# Fitting a minibinder to a cyanobacterial chorismate mutase

A phenylalanine projects from a helix of our target, the chorismate mutase from Cyanophyceae, with nonpolar side chains beside it and charged ones around the rim. Against this patch lies a minibinder of 74 residues. Every structure and outcome here is computed, and none comes from a binding experiment.

Target: MKDIKYFRQEIDILDETLVKILVKRFDICRQVGIYKKKVGMPVMQPERVKAVKEKCAKLGEKHGINPDFLRQLYELIIFETCQLEEQLFQDFNIREKSATNSSKNGERDSLLVESMRQNSC

Starting binder: MLRVMILLLKRIAAKENYSYAGVDMILYSVSEYLPHNPEIRRLIKRMFKYYKTDKREFKRLIRKLIRILERMAQ

Predicted complex (target, then binder):
Amino acid sequence: MKDIKYFRQEIDILDETLVKILVKRFDICRQVGIYKKKVGMPVMQPERVKAVKEKCAKLGEKHGINPDFLRQLYELIIFETCQLEEQLFQDFNIREKSATNSSKNGERDSLLVESMRQNSC
Amino acid sequence: MLRVMILLLKRIAAKENYSYAGVDMILYSVSEYLPHNPEIRRLIKRMFKYYKTDKREFKRLIRKLIRILERMAQ
């Protein structure tokens, strides 16, 4: 007969898989951010964000998961990936500035970033 | 959804150097969730005006938005 230890072990395996899938998703989003930088696309793309949330909500409903929960989950996931993509832009610009000249001229706001077109993740 | 939006807005409000893309994302989400609230719409428009140019004013506005959403979530 299955007991609580059995169920906890099964959930632990699923949680490891879930985290690994999120890691892969974050890695792809990181690559998307690099691509967006290269081609001058904005990080935040509202229509794509809306489409992903609704697609995942519909998929959850089809499989018996509360669609509002999935909208909330993907709000959190997409917020994290938008921040990740923005951080990559800032880190890239800092490294570019350092590589060309280490003279900062003493300016406090020397991280002036050339304007980049932005749409959502 | 209101509680998630409040959570994310509070995370932005607590940061000295918040992500512009993060602000874009959450403000578009609030606009989409509450499209017919004229006070919120006016507030969001002002937040977009200042979030890159006047951090002090943006922080004042985001705290106001948080208070409005908290009342709605009661």
């Amino acid at each position: 007969m299955k007991d609580i230890k059995y169920f906890r072990q099964e959930i632990d395996i699923l949680d490891e898989t879930l985290v690994k899938i999120l890691v892969k998703r974050f890695d792809i989003c990181r690559q998307v951010g690099i691509y967006k930088k290269k081609v001058g696309m904005p990080v935040m793309q509202p229509e794509r964000v809306k489409a992903v949330k609704e697609k995942c909500a519909k998929l959850g409903e089809k499989h018996g998961i509360n669609p509002d929960f999935l909208r909330q989950l993907y709000e959190l996931i997409i917020f994290e990936t938008c921040q990740l993509e923005e951080q990559l832009f800032q880190d890239f610009n800092i490294r570019e500035k350092s590589a060309t000249n280490s003279s900062k001229n003493g300016e406090r706001d020397s991280l002036l970033v050339e304007s980049m077109r932005q749409n959502s993740c | 959804m209101l509680r998630v939006m409040i959570l994310l807005l509070k995370r932005i409000a607590a940061k000295e150097n918040y992500s512009y893309a993060g602000v874009d994302m959450i403000l578009y989400s609030v606009s989409e969730y509450l499209p017919h609230n004229p006070e919120i719409r006016r507030l969001i428009k002002r937040m977009f005006k200042y979030y890159k140019t006047d951090k002090r004013e943006f922080k004042r506005l985001i705290r106001k938005l948080i208070r409005i959403l908290e009342r709605m979530a009661q």

That phenylalanine is the target's Phe79. The binder's first helix meets it with Leu8 and Ile12, while its second helix lays Ala21, Asp24, Met25, Tyr28, Ser29 and Glu32 across the adjoining surface. Each step makes replacements in the baseline, the best design so far, and is judged against it.

## Step 1: M25F

With M25F, in the binder's second helix, the modelled interface improves. Methionine lies among the target's Met44, Glu75, Ile78, Phe79 and Cys82; phenylalanine keeps these partners and also reaches Val49. A broad, rigid ring probably fills this largely nonpolar hollow more completely. The binder's Arg11 also settles against the target's Phe79, and M25F joins the baseline.

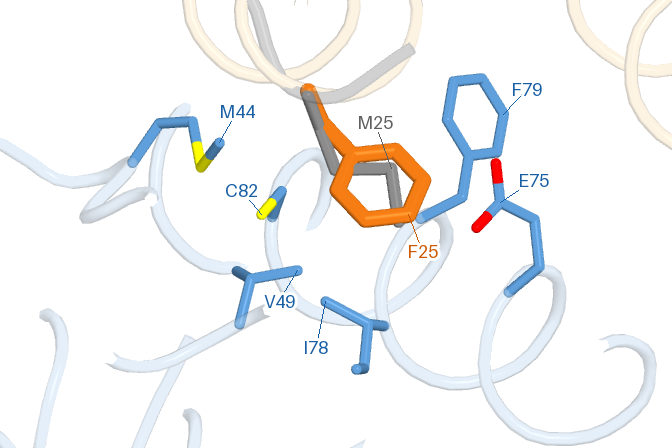
M25F, with the old side chain gray, the new one orange, and target residues including Val49, Ile78 and Phe79 blue. The close-ups each come from a single predicted structure, whose polar contacts are dashed; only those that persist from model to model count as bonds in the text.

## Step 2: R11K

R11K, in the first helix, leaves the prediction essentially level. Arginine rests on the target's Phe79 and forms a salt bridge with Glu80, whereas lysine only grazes Phe79. A backbone hydrogen bond from binder Ala21 to target Glu86 also disappears. These interactions seem to count for little here, and the baseline keeps Arg11.

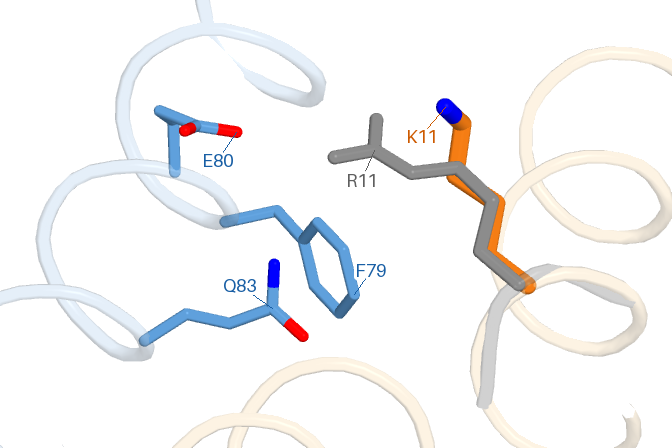
R11K beside the target's Phe79, Glu80 and Gln83.

## Step 3: F25D and E32L

Together, F25D and E32L come out far behind in the prediction. The binder has no reliable placement, so we can only reason from the old contacts. Aspartate would bury a charge where the ring sat, and leucine cannot keep the salt bridge from binder Glu32 to target Lys50. I suspect the first more, but the pair does not separate them.

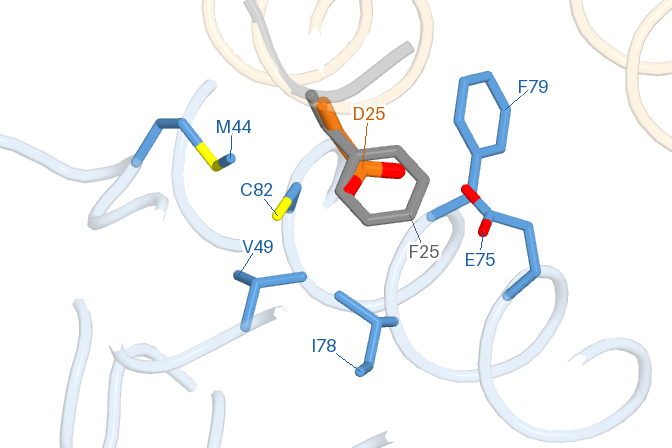
F25D with the target's Met44, Val49, Ile78 and Phe79.

## Step 4: I12D

The modelled interface deteriorates sharply with I12D. Isoleucine in the first helix covers part of the target's Phe79; with aspartate, no convincing pose emerges. A carboxylate is costly to strip of water, and an aromatic face probably offers little in return. Ile12 stays in the binder.

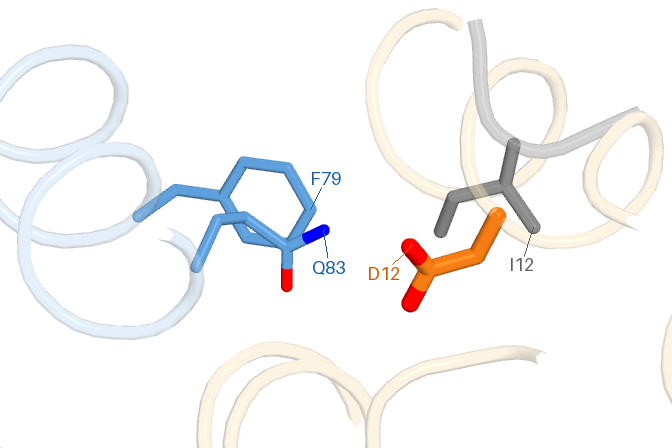
I12D near the target's Phe79 and Gln83.

## Step 5: S19T

S19T, in the loop before the second helix, makes no appreciable difference to the prediction. Serine touches the target's Gln83, while threonine touches Glu86 in a shifted pose. One rim contact apparently substitutes for another, and the baseline is unchanged.

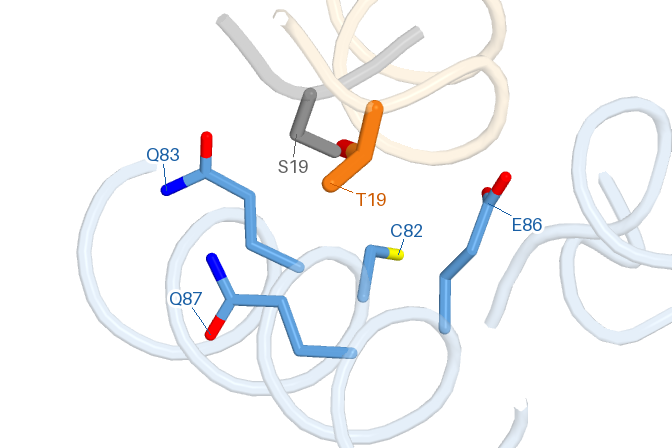
S19T with the target's Cys82, Gln83, Glu86 and Gln87.

## Step 6: G22A and D24Q

The second-helix pair G22A and D24Q comes out ahead in the prediction. Glycine only brushes the target's Phe79 and Gln83, but alanine sits properly against Phe79. Glutamine leans on the target's Met44, as aspartate did. The added methyl, the loss of a charge beside methionine, or the greater helix propensity of both new residues could each contribute. Both are carried forward, with the credit unassigned.

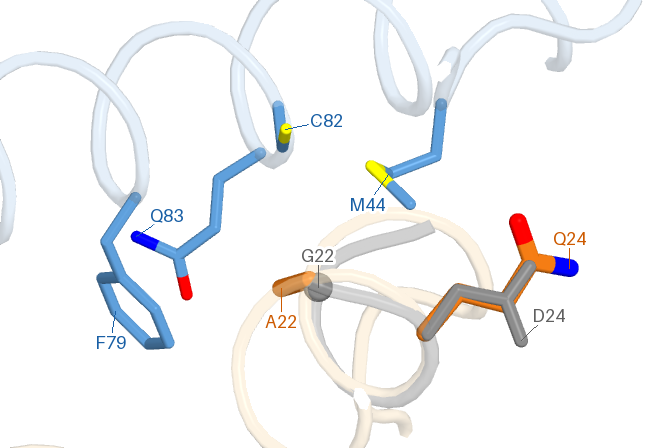
G22A and D24Q facing the target's Met44, Phe79, Cys82 and Gln83.

## Step 7: S29I

S29I puts the design far behind in the prediction. Serine, farther along the second helix, hydrogen-bonds to the target's Lys53 and Glu75; isoleucine merely presses against Glu75. The binder's Tyr33 gains packing and a hydrogen bond with that glutamate, but its Met1 and Val4 lose touch with it, and Met1 also leaves the target's Arg71. A bulky hydrocarbon seems to disrupt this charged corner, so serine is retained.

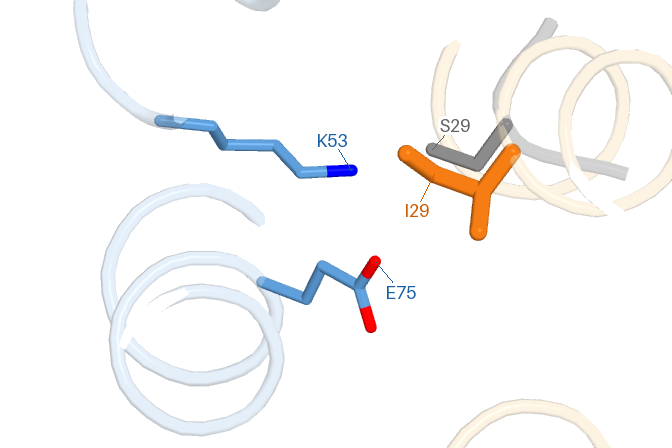
S29I beside the target's Lys53 and Glu75.

## Step 8: A22G and F25M

When A22G and F25M restore two starting residues, the modelled interface deteriorates. Glycine only skims the target's Phe79 and Cys82, and methionine no longer reaches Val49. The binder still has Gln24, so that residue alone does not sustain the earlier gains, though we cannot divide the loss between the reversions. Neither is kept.

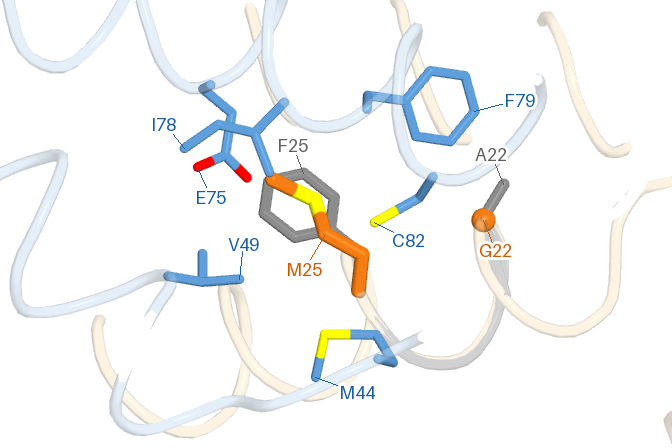
A22G and F25M, with the old binder superposed on the new pose, near the target's Val49, Phe79 and Cys82.

## Step 9: A21G and S29V

Combining A21G with S29V leaves the design far behind in the prediction, without a dependable pose. Glycine removes the methyl that meets the target's Val43, Cys82 and Glu86, and may loosen the second helix. Valine lacks the hydroxyl that bonds to the target's Lys53 and Glu75, recalling S29I. Either replacement could be responsible, and both are dropped.

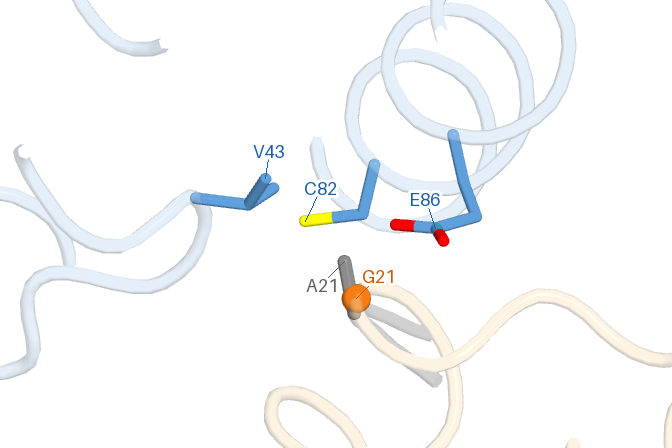
A21G with the target's Val43, Cys82 and Glu86.

## Step 10: F25V

Under F25V the modelled interface deteriorates severely. Valine still meets the target's Met44, Ile78 and Cys82, but gives up Val49, Glu75 and Phe79. The pose shifts, and binder Met1 also loses target Glu75. Valine is presumably too short to span the hollow, and the baseline keeps its ring.

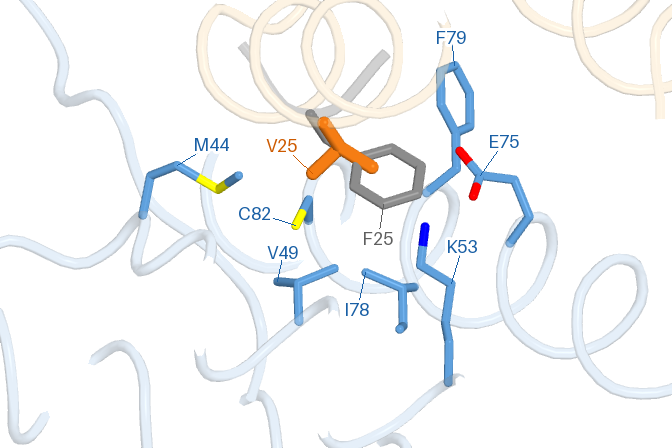
F25V among the target's Met44, Val49, Ile78, Phe79 and Cys82.

## Step 11: Q24W

Q24W comes out behind in the prediction. Tryptophan keeps glutamine's contact with the target's Met44 and adds Pro46, so the contacts do not explain the loss. Perhaps too much of the large ring remains exposed at this edge. Glutamine stays.

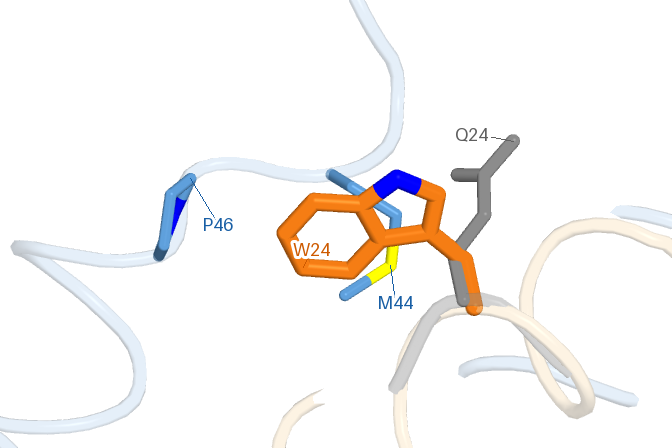
Q24W next to the target's Met44 and Pro46.

## Step 12: K64R

The prediction holds steady with K64R. This position lies in the binder's fourth helix, where neither side chain makes a persistent contact with the target. Little would be expected from swapping like charges away from the interface, and the baseline keeps lysine.

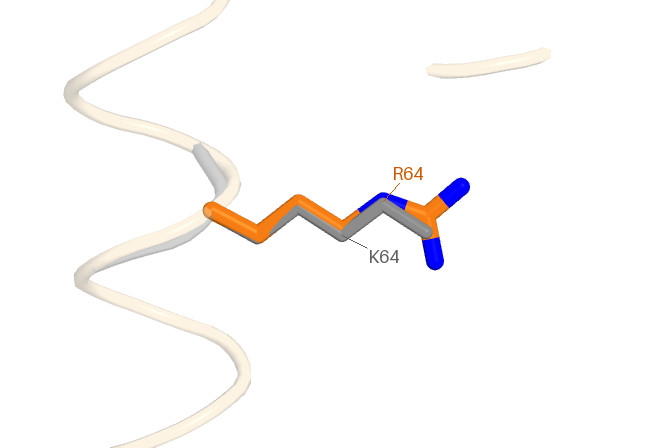
K64R, with the old binder superposed on the new pose and no target residue near enough to draw.

## Step 13: F25R

F25R sends the design far behind in the prediction, and its position on the target becomes uncertain. Arginine has ample length, but would bring a charged group toward the target's Val49, Ile78 and Phe79. The likely problem is the cost of burying that charge. Phenylalanine remains.

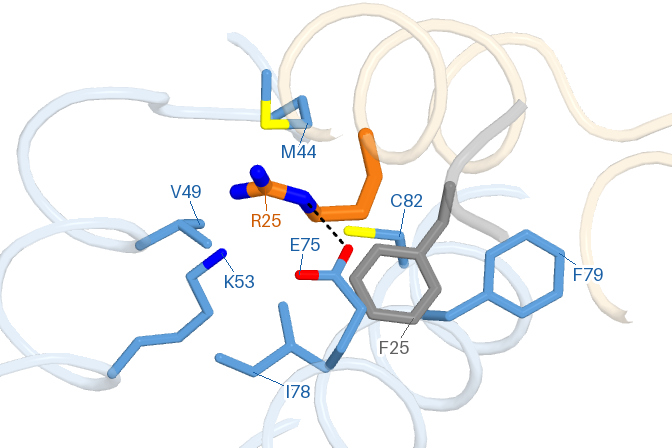
F25R with the target's Val49, Lys53, Glu75, Ile78 and Phe79.

## Step 14: F25I

With F25I, the modelled interface deteriorates greatly, leaving no trustworthy pose to inspect. Isoleucine is thoroughly nonpolar, so hydrophobicity alone seems insufficient. Like valine, it branches close to the backbone and may lack the reach or shape of methionine and phenylalanine. The baseline stands.

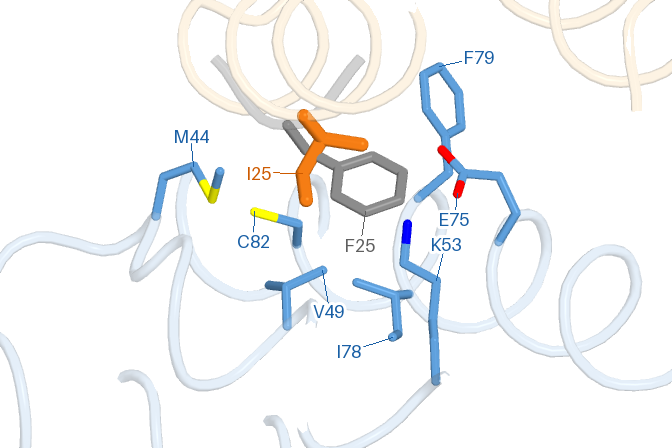
F25I with the target's Met44, Val49, Ile78, Phe79 and Cys82.

## Step 15: A22V

A22V finishes far behind in the prediction. Alanine rests on the target's Phe79; valine adds Cys82 and Gln83, while the binder's Ser19 loses its own contact with Gln83. The extra contacts may reflect crowding, in a gap with room for a methyl but not a branch. Alanine is kept.

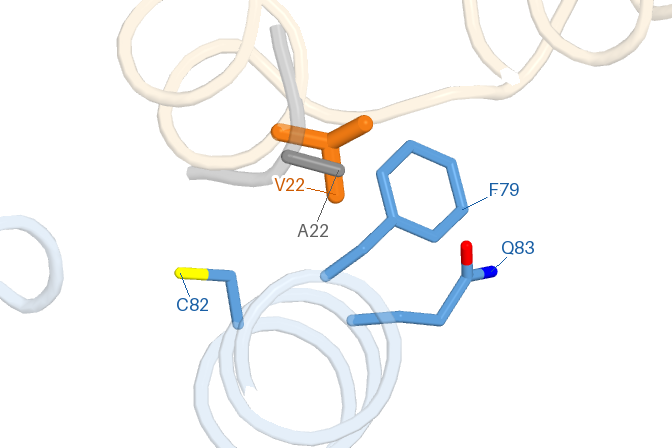
A22V against the target's Phe79, Cys82 and Gln83.

## Step 16: A21L

The modelled interface improves with A21L, near the start of the second helix. Leucine keeps alanine's contacts with the target's Val43, Cys82 and Glu86, extends to Met44, Glu85 and Phe89, and makes a backbone hydrogen bond to Glu86. The binder's Phe25 loses touch with the target's Met44, but the wider surface covered by leucine appears to outweigh that. A21L enters the baseline.

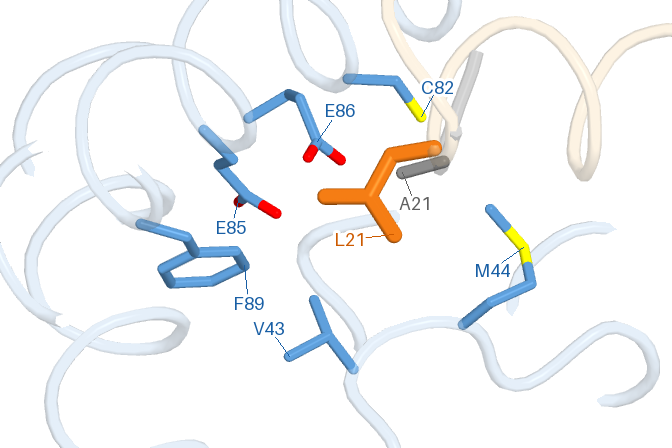
A21L among the target's Val43, Met44, Cys82, Glu85, Glu86 and Phe89.

## The design with A21L, G22A, D24Q and M25F

The best design overall is: MLRVMILLLKRIAAKENYSYLAVQFILYSVSEYLPHNPEIRRLIKRMFKYYKTDKREFKRLIRKLIRILERMAQ

It comes out far ahead of the starting binder in the prediction, and its interface is modelled with confidence. All four retained replacements lie in the second helix.

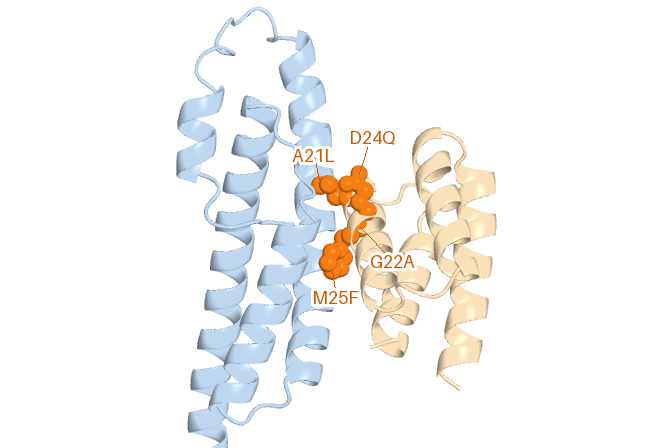
The final complex, with the target pale blue, the binder pale orange, and side chains that differ from the start as orange spheres.

## What this target wants from a binder

The predictions favor a nonpolar face shaped closely around the target's Phe79 and Cys82. At binder position 25, phenylalanine does best, reaching Val49 and Ile78 on the target, and methionine is workable. Valine, isoleucine and arginine fare very poorly there, as does aspartate, tried only alongside E32L. Binder position 21 has room for leucine, whereas position 22 favors alanine over valine, and position 12 favors isoleucine over an acid.

At the rim, the predictions favor polar residues on the binder: a small hydrogen-bonding serine at 29, facing the target's Lys53 and Glu75, and glutamine rather than tryptophan at 24. Conservative replacements at binder positions 11, 19 and 64 change little. The binder's Met1, Val4, Leu8, Tyr28 and Glu32 complete the interface, although none is varied alone. The things to avoid are charge in the nonpolar center, side chains that branch next to the backbone at 22, 25 and 29, and bulk added merely to touch more of the target.